# An antibody on the acidic loop and helices of a DUF2285 protein

The starting design is an antibody Fv that lies across the acidic N-terminal loop and neighbouring helices of a DUF2285 domain-containing protein from Mesorhizobium sp. All structures and binding outcomes here are predictions, with no experimental affinity data behind them.

Target sequence: MEDEDWIDNEAPELAGVTPYDVAHFPTYVVLLMAQDKGIDWRKVARATLNIDPERQPERARRVWASHLARARWLATSGCDRLRSDLLQ

Starting design: VH: QVQLVQSGAEVRKPGASVTVSCKTSGYTVTKLNIVWVRQAPGQGLEWMGVITLKNGFTYFAQKFKGRVTLTRDTSTSTVFMELSSLRSDDTAIYYCARQYFFKYRGRTVSYLDFWGQGTLVTVSS VL: DIVMTQSPLSLPVTPGEAASISCRSSQSVQDSKGTSLLDWYLQKPGQSPQLLIYLASKRYTGVPHRFSGSGSGTEFTLKISRVEAEDVGVYYCMQSVQFPTFGQGTKVEIK

Modelled complex:
């Protein structure tokens, strides 16, 4: 129940760090590291986002893409903590 | 019932550090953060920072960045706020508050529904 | 940072009168669905703050119906239809579309 409802279908698009972002920093870190290692987005959606890409392919892709984009924004301009974790 | 209980009042000299604890009890959901807010004498509320209970990730108001540290001990459901390099204008009541998350119209939103009793920190020469 | 500006800063009232408190933000506090992430808190004398209104207009559990919130985007109002003695204290608006910031507070007191 809580794990299924925890992730929104789209990440925030706001210019500042949100409470949702803070709560999802670990997810953002994993998304960025997985992308850097070339891990298949379907595996990431299943393992990290808890979305079955075969049952919900459109949702899985939308959630993965939007949160990855948000994580990139945070890592480059939005959050020193996230940027620090990724550069190590 | 959810309850946040803070440690007792502290007195410090300028340049020292102080740590305030905030213990949570009662029913606690996994979708929450602990927020720290302070209130100088006769002044308004000032947000300082936030820590996630699940992972220990933190985010701070720019004013406090570099001087505030938030940590947690999951075994005791306790969060700790340390403020270093204290100045006399850090004299304030420090509150912890629960930031609770819920879904509204497909988006996760939050509010601060439970607050600790406050901890007076006095910084004087 | 989003600056929250309240007016008036002091509001003496006679019991039974209506009271109105304004809160203005330096930028929109709406999310992408048009929901305003604006809360109101009351700090009674000697107490911790308590949540009154969330999402601009929704009353938190147990909050009397004489409290109502309205507004969207950058301008918000808290109204108390008939002020009671227990309503004295300092009222704060707070946005949570980003890391939280509070207004300066509005002190409501019986005159």

Numbering runs sequentially along each chain, without a standard antibody scheme. Antibody residues are labelled heavy or light, and all others belong to the target.

In CDR-H2, heavy Phe57 rests on the helical residues Phe25 and Pro26. In CDR-H3, heavy Phe101 sits against Trp6, Pro19 and Ala23, while heavy Lys103 and Arg107 form salt bridges with Asp8 and Glu10. The light chain's CDR-L3 follows the loop from Leu14 to Val17.

Each step is made on, and compared with, the template: the best design so far. Substitutions carry forward only when predicted binding improves.

## The helical face and the loop beside it

Q: What does heavy K54N + Q99L do?

A: Predicted binding is about the same. Heavy Lys54 in CDR-H2 only grazes Asp3, and asparagine makes no lasting contact. In CDR-H3, leucine sits more loosely on Pro19 than glutamine does. Neither original side chain seems essential here.

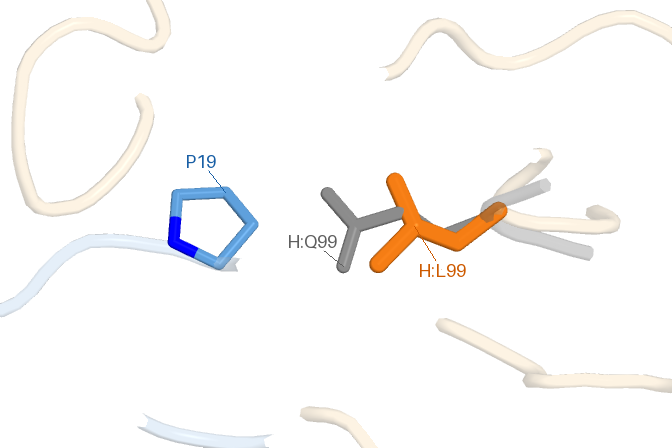
Heavy Q99L beside Pro19, with the old side chain gray, the new one orange and target residues blue. These views use one predicted model apiece and draw its polar contacts as dashes; the text follows the consensus of the predictions, so the two can differ.

Q: How does heavy V50F + F57R + F101I fare?

A: It is expected to be a much weaker binder, and no reliable pose emerges. Heavy Val50, which lies against Val22, becomes bulkier, while the rings covering Phe25 and Trp6 both disappear. Crowding or lost hydrophobic packing could be responsible.

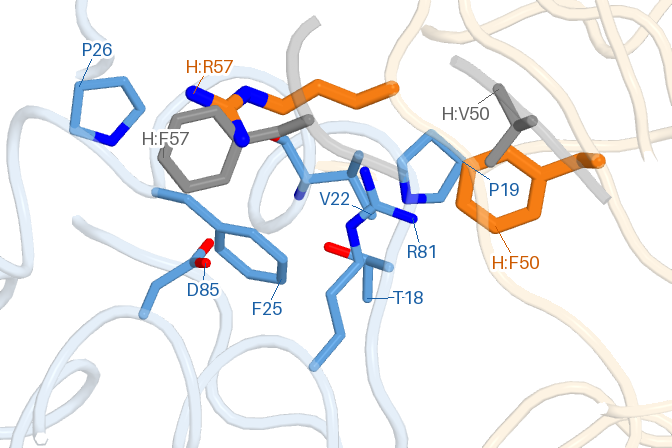
Heavy F57R + V50F near Pro19, Val22, Phe25, Pro26 and Arg81.

Q: What about heavy T52L + T108S with light Q98M?

A: Predicted binding is stronger, and this becomes the template. In CDR-H2, heavy Leu52 packs against Ala23, where threonine met Val22. In CDR-H3, heavy Ser108 keeps threonine's hydrogen bonds to Asp8 and its contact with Tyr20, and light Met98 stays on Gly16. Greasier packing may help, outweighing the loss of heavy Lys103's salt bridge, but no substitution is tested alone.

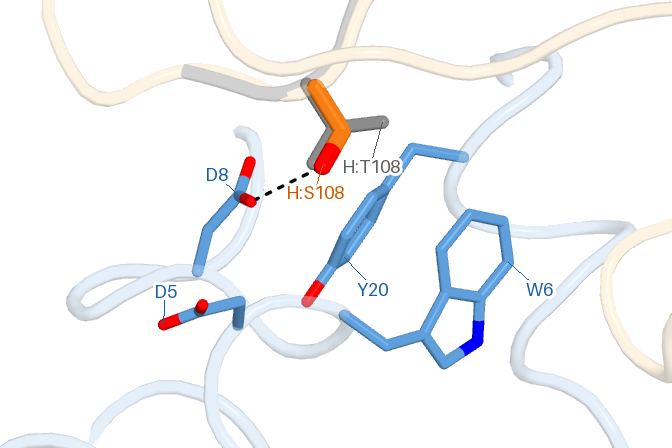
Heavy T108S among Asp5, Trp6, Asp8 and Tyr20.

Q: What follows from heavy L52V + F57I + F101W with light S96D?

A: Predicted binding is far weaker, with no dependable pose. The side chain on Ala23 shortens, the ring on Phe25, Pro26 and Arg81 goes, and the ring on Trp6 grows. CDR-L3 also acquires a charge beside the nonpolar Pro19. Any of these could disturb the fit.

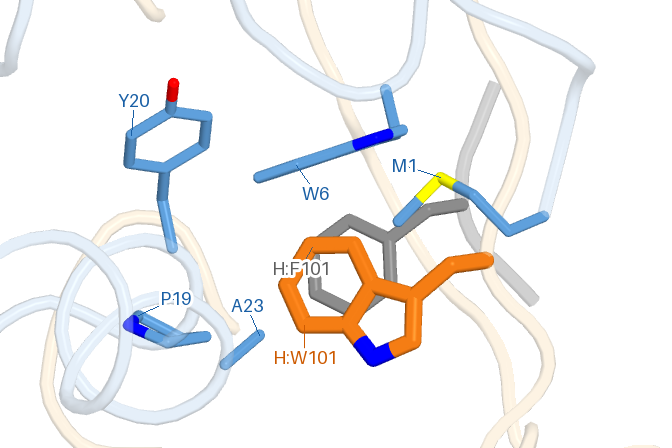
Heavy F101W with Met1, Trp6, Pro19, Tyr20 and Ala23.

## CDR-H3 and its neighbours around Trp6 and Asp8

Q: What happens with heavy S108L and light S96T + V97H?

A: The variant is expected to be a weaker binder. Heavy Leu108 packs against Asp3, Trp6 and Tyr20 but has no hydroxyl to offer Asp8, and heavy Phe101 leaves Trp6 and Pro19. These losses apparently outweigh new salt bridges elsewhere and light His97's closer contact with Leu14. Light Thr96 still only brushes Pro19.

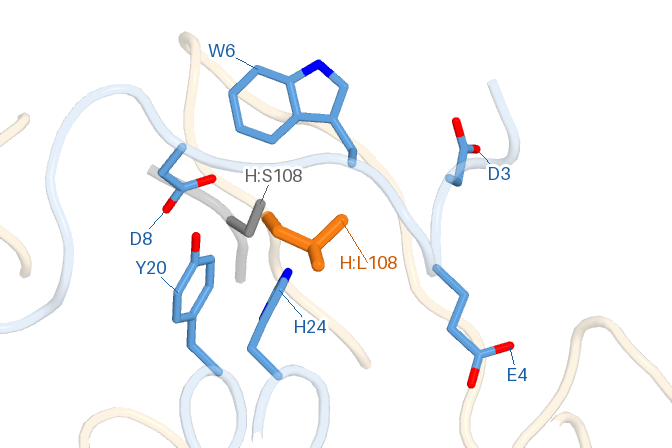
Heavy S108L near Asp3, Trp6, Asp8 and Tyr20.

Q: And heavy K31F + G106R + R107I + S110I?

A: Predicted binding falls sharply, and the pose is uncertain. In the template, heavy Lys31 in CDR-H1 lies on Trp6, and heavy Arg107 hydrogen-bonds to the backbone of Glu10 and Ala11. Isoleucine cannot make those side-chain bonds. Enlarging heavy Gly106 and Ser110 may also crowd Asp8 and Pro19.

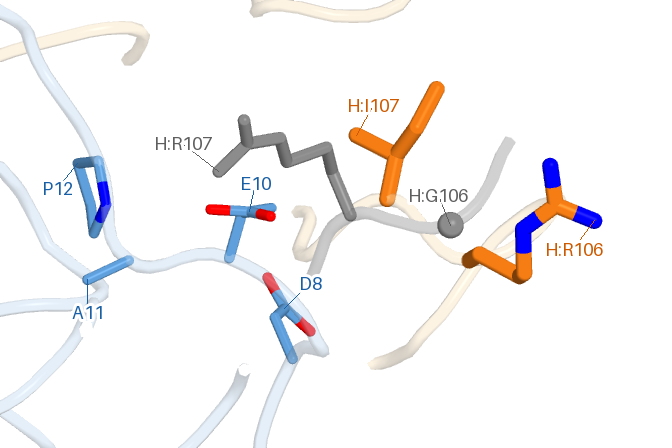
Heavy R107I + G106R beside Asp8, Glu10, Ala11 and Pro12.

Q: What is the effect of heavy S108P with light P100E?

A: Predicted binding is weaker, and the pose shifts. Proline has neither a hydroxyl nor a backbone NH, and heavy Pro108 trades the Asp8 hydrogen bonds for packing on Trp6, Pro19 and Ala23. Heavy Phe101 loses Trp6, while glutamate in CDR-L3 gives up light Pro100's contact with Pro19. Either substitution could drive the decline.

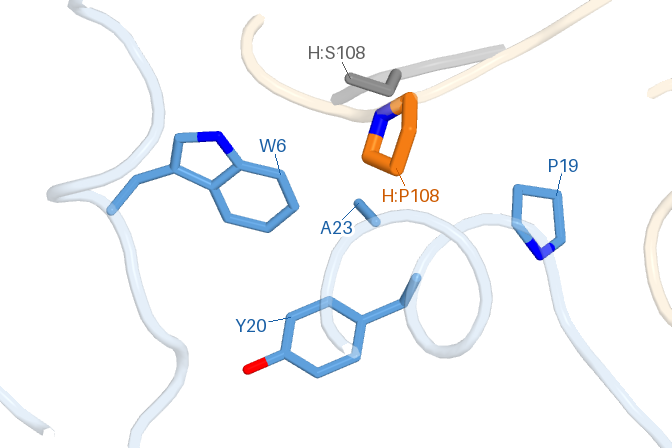
Heavy S108P with Trp6, Pro19, Tyr20 and Ala23, the old binder laid onto the new pose.

Q: How does heavy V29Y + T30R + K31H with light S96F compare?

A: It is expected to bind more weakly. In CDR-H1, heavy positions 29 and 30 stay off the target, and heavy His31 rests on Trp6 as lysine does. Light Phe96 even sits closer to Pro19 than serine. The contacts do not explain this result.

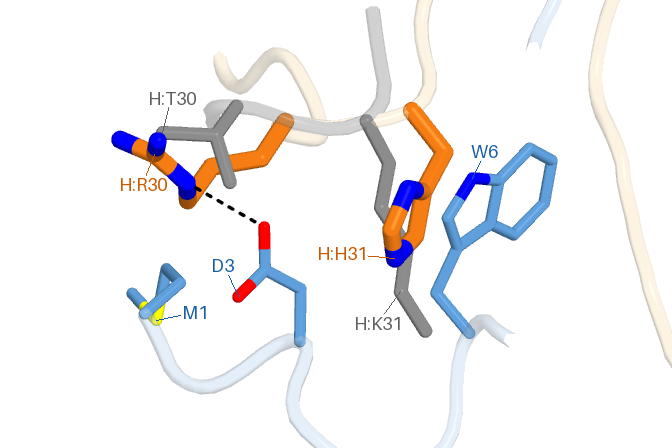
Heavy K31H + T30R near Met1, Asp3 and Trp6.

Q: What comes of heavy K31I + F57E + S108D?

A: Predicted binding is much weaker, without a credible pose. A carboxylate replaces the ring on Phe25 and Pro26, another replaces the hydroxyl bonded to Asp8, and a positive charge near Trp6 disappears. Repulsion from this acidic target is a plausible contributor.

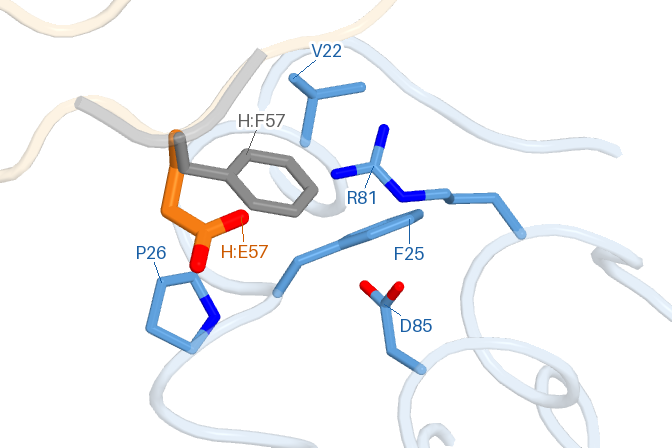
Heavy F57E near Val22, Phe25, Pro26, Arg81 and Asp85, the variant laid onto the template's pose.

## The patch formed by Trp6, Pro19 and Ala23

Q: What does heavy F101Y + R107H with light P100F bring?

A: A far weaker binder is expected, and its placement is unclear. Tyrosine brings a hydroxyl to a largely nonpolar patch, histidine has less reach than arginine toward the Glu10 and Ala11 backbone, and a large ring replaces the proline on Pro19. Their effects cannot be separated.

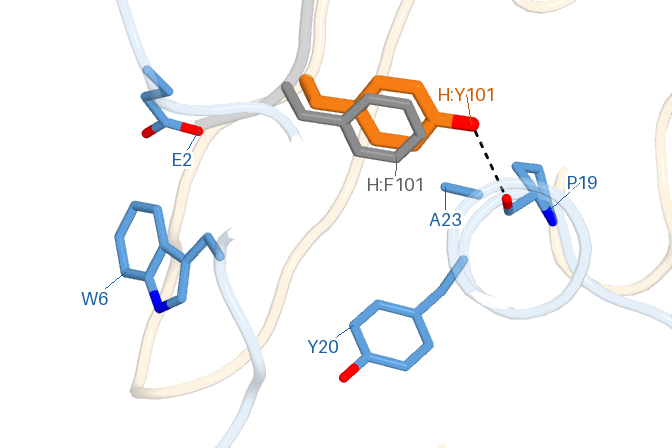
Heavy F101Y with Glu2, Trp6, Pro19, Tyr20 and Ala23.

Q: What about heavy L53F + F101Y + S108T?

A: Predicted binding is again much weaker. Heavy Tyr101 keeps Trp6 but loses Pro19 and Ala23. Heavy Thr108 retains the Asp8 bonds and adds contact with Trp6, while heavy position 53 in CDR-H2 stays off the target. Since the starting design also has that threonine, tyrosine is the likeliest cause, though it is not isolated.

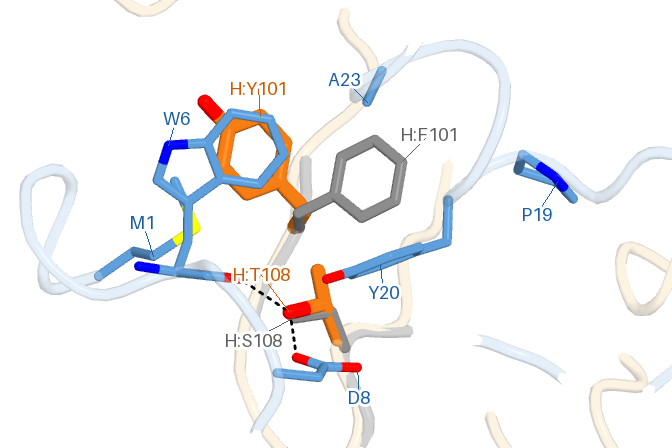
Heavy S108T + F101Y among Trp6, Asp8, Pro19, Tyr20 and Ala23.

Q: Where does heavy Y59F + F101W lead?

A: Predicted binding is essentially unchanged, so the template stays. Heavy Trp101 covers Trp6, Pro19 and Ala23 and adds Tyr20, and heavy Lys103 regains its Asp8 salt bridge. In CDR-H2, heavy Phe59 keeps Val22 but loses tyrosine's contacts with Val17 and Phe25. Gains and losses may cancel. Because a larger ring can fit, F101W alone probably does not explain step 4.

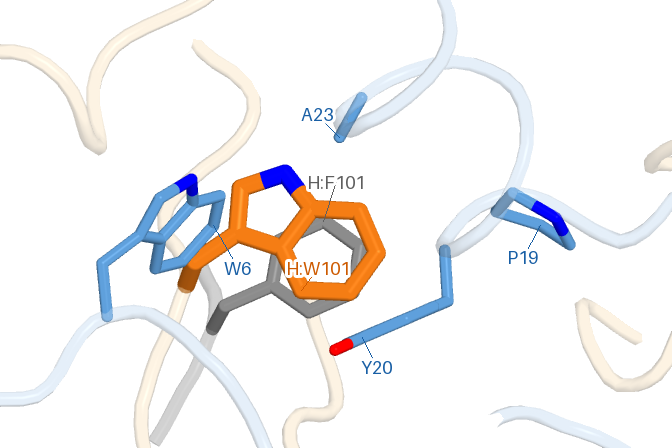
Heavy F101W against Trp6, Pro19, Tyr20 and Ala23.

## The helical surface from Val22 to Pro26

Q: How does heavy F57Q + G106R with light Q30P + S96I turn out?

A: It is expected to be a much weaker binder and lacks a trustworthy pose. Glutamine removes the ring covering Phe25, Pro26 and Arg81. The other positions only skim Asp8, Leu14 and Pro19, making that ring a natural suspect, although extra bulk or a proline in CDR-L1 could also distort the loops.

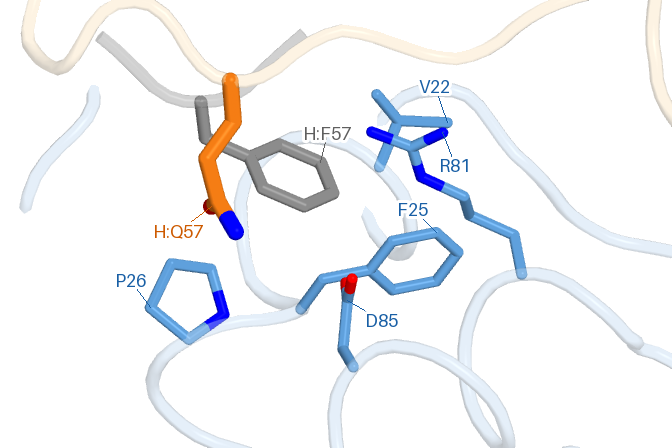
Heavy F57Q near Val22, Phe25, Pro26, Arg81 and Asp85.

Q: What does heavy N33H with light F99Q do?

A: Predicted binding is stronger, making this the template. In CDR-H1, heavy His33 packs against Ala23, which asparagine only grazes, and heavy Tyr59 gains contact with Arg81. Light Gln99 is as loosely placed by Val17 as phenylalanine. The histidine ring may fill space over the small alanine, though either substitution could contribute.

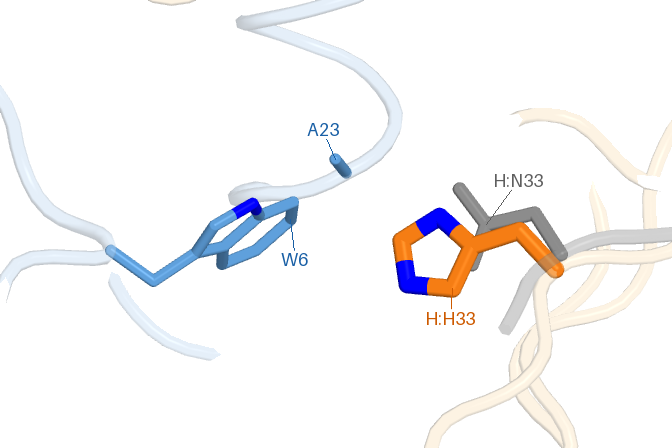
Heavy N33H beside Trp6 and Ala23.

Q: And heavy F57L + Y59L with light M98V?

A: Predicted binding drops steeply, leaving no convincing pose. The two CDR-H2 rings together cover Val22, Phe25, Pro26 and Arg81. Leucines remain hydrophobic but lack their broad, flat faces, suggesting that shape matters. Shortening light Met98 beside Gly16 may add to the loss.

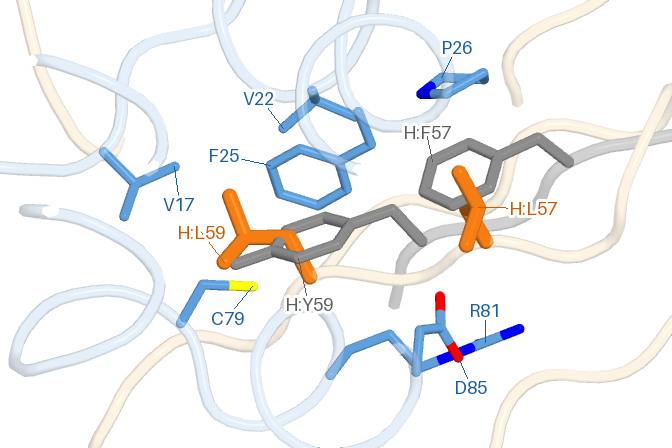
Heavy F57L + Y59L near Val17, Val22, Phe25, Pro26 and Arg81.

Q: What results from heavy L52V + F57Y with light Q30I?

A: A weaker binder is expected. Heavy Tyr57 keeps Phe25 and Pro26 and hydrogen-bonds to Asp85, but loses Val22 and Arg81. Heavy Val52 no longer packs firmly on Ala23, and light Ile30 remains at the fringe of Leu14. The lost packing seems to outweigh the new hydrogen bonds, including a backbone bond from light Gln99 to Val17.

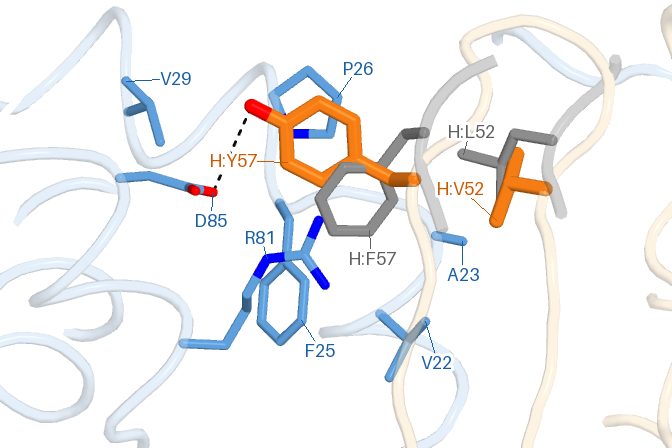
Heavy F57Y + L52V with Val22, Ala23, Phe25, Pro26, Arg81 and Asp85.

## Pro19 and the loop leading to it

Q: How does heavy Q99L + F101L fare?

A: Predicted binding is far weaker. Heavy Leu101 touches Pro19 and Val22 but gives up Trp6 and Ala23, and heavy Leu99 loses glutamine's slight contact with Pro19. Hydrogen bonds to Ile7 and Arg81 also go. Q99L is tolerated in step 1, on an earlier template, so losing the aromatic ring probably matters more.

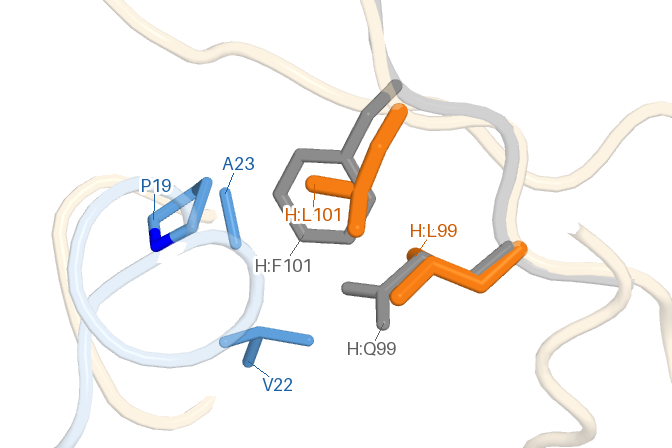
Heavy F101L + Q99L near Pro19, Val22 and Ala23, the old binder laid onto the new pose.

Q: What happens with heavy Q99E + G106A and light D31N + S32N?

A: This is expected to be a stronger binder and becomes the template. In CDR-L1, light Asn32 hydrogen-bonds to the Glu13 backbone and packs against Glu13 and Leu14, where serine has no lasting contact. Light Asn31 brushes Leu14 and removes a negative charge near the acidic loop. Heavy Glu99 and Ala106 remain peripheral to Pro19 and Asp8, while heavy Lys54 and Arg107 gain salt bridges to Asp5 and Glu10. The new CDR-L1 contact is a plausible contributor, but the credit belongs to the set.

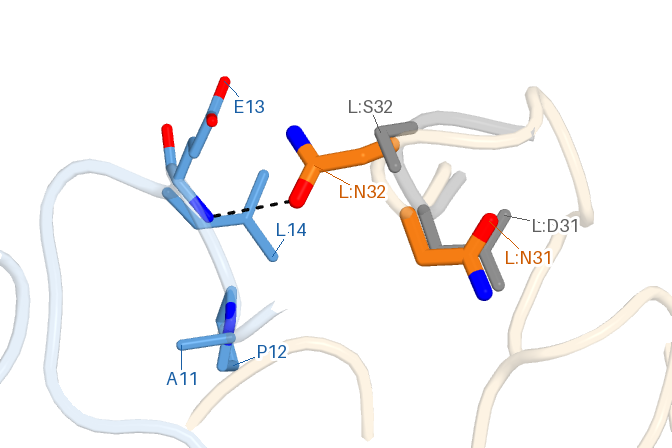
Light S32N + D31N beside Ala11, Pro12, Glu13 and Leu14.

## What this target wants

The best design combines steps 3, 14 and 18: heavy N33H + T52L + Q99E + G106A + T108S and light D31N + S32N + Q98M + F99Q. Its predicted binding is far stronger than the starting design's, and its interface is modelled with confidence.

Final design: VH: QVQLVQSGAEVRKPGASVTVSCKTSGYTVTKLHIVWVRQAPGQGLEWMGVILLKNGFTYFAQKFKGRVTLTRDTSTSTVFMELSSLRSDDTAIYYCAREYFFKYRARSVSYLDFWGQGTLVTVSS VL: DIVMTQSPLSLPVTPGEAASISCRSSQSVQNNKGTSLLDWYLQKPGQSPQLLIYLASKRYTGVPHRFSGSGSGTEFTLKISRVEAEDVGVYYCMQSVMQPTFGQGTKVEIK

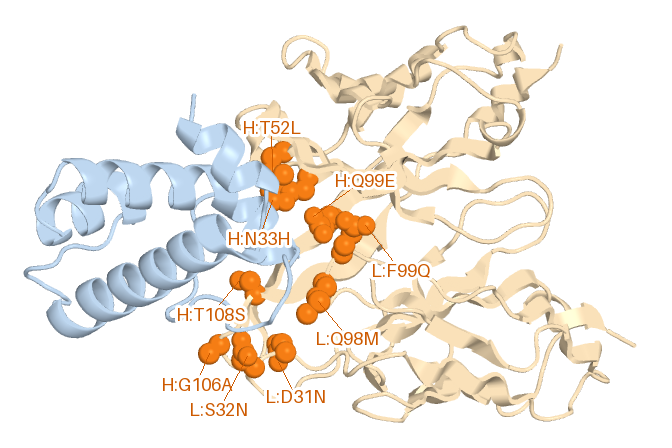
The whole final complex, with the target pale blue, the binder pale orange and side chains that differ from the start as orange spheres.

On the helical face, the predictions favor aromatic rings: heavy Phe57 over Phe25 and Pro26, heavy Tyr59 over Val22, and heavy Phe101 across Trp6, Pro19 and Ala23, where tryptophan can also fit. Heavy His33 and Leu52 complete the packing around Ala23.

Along the acidic loop, they favor positive charges at heavy Lys103 and Arg107, and a small hydroxyl side chain at heavy position 108 for Asp8. Light Asn32 and Met98 extend the interface to Glu13, Leu14 and Gly16.

Most of this evidence comes from combined substitutions. With that caveat, the predictions argue against nonaromatic residues at heavy 57 or 101, tyrosine at either, and leucine, proline or aspartate at heavy 108. They favor keeping those central contacts while building new ones at their edges.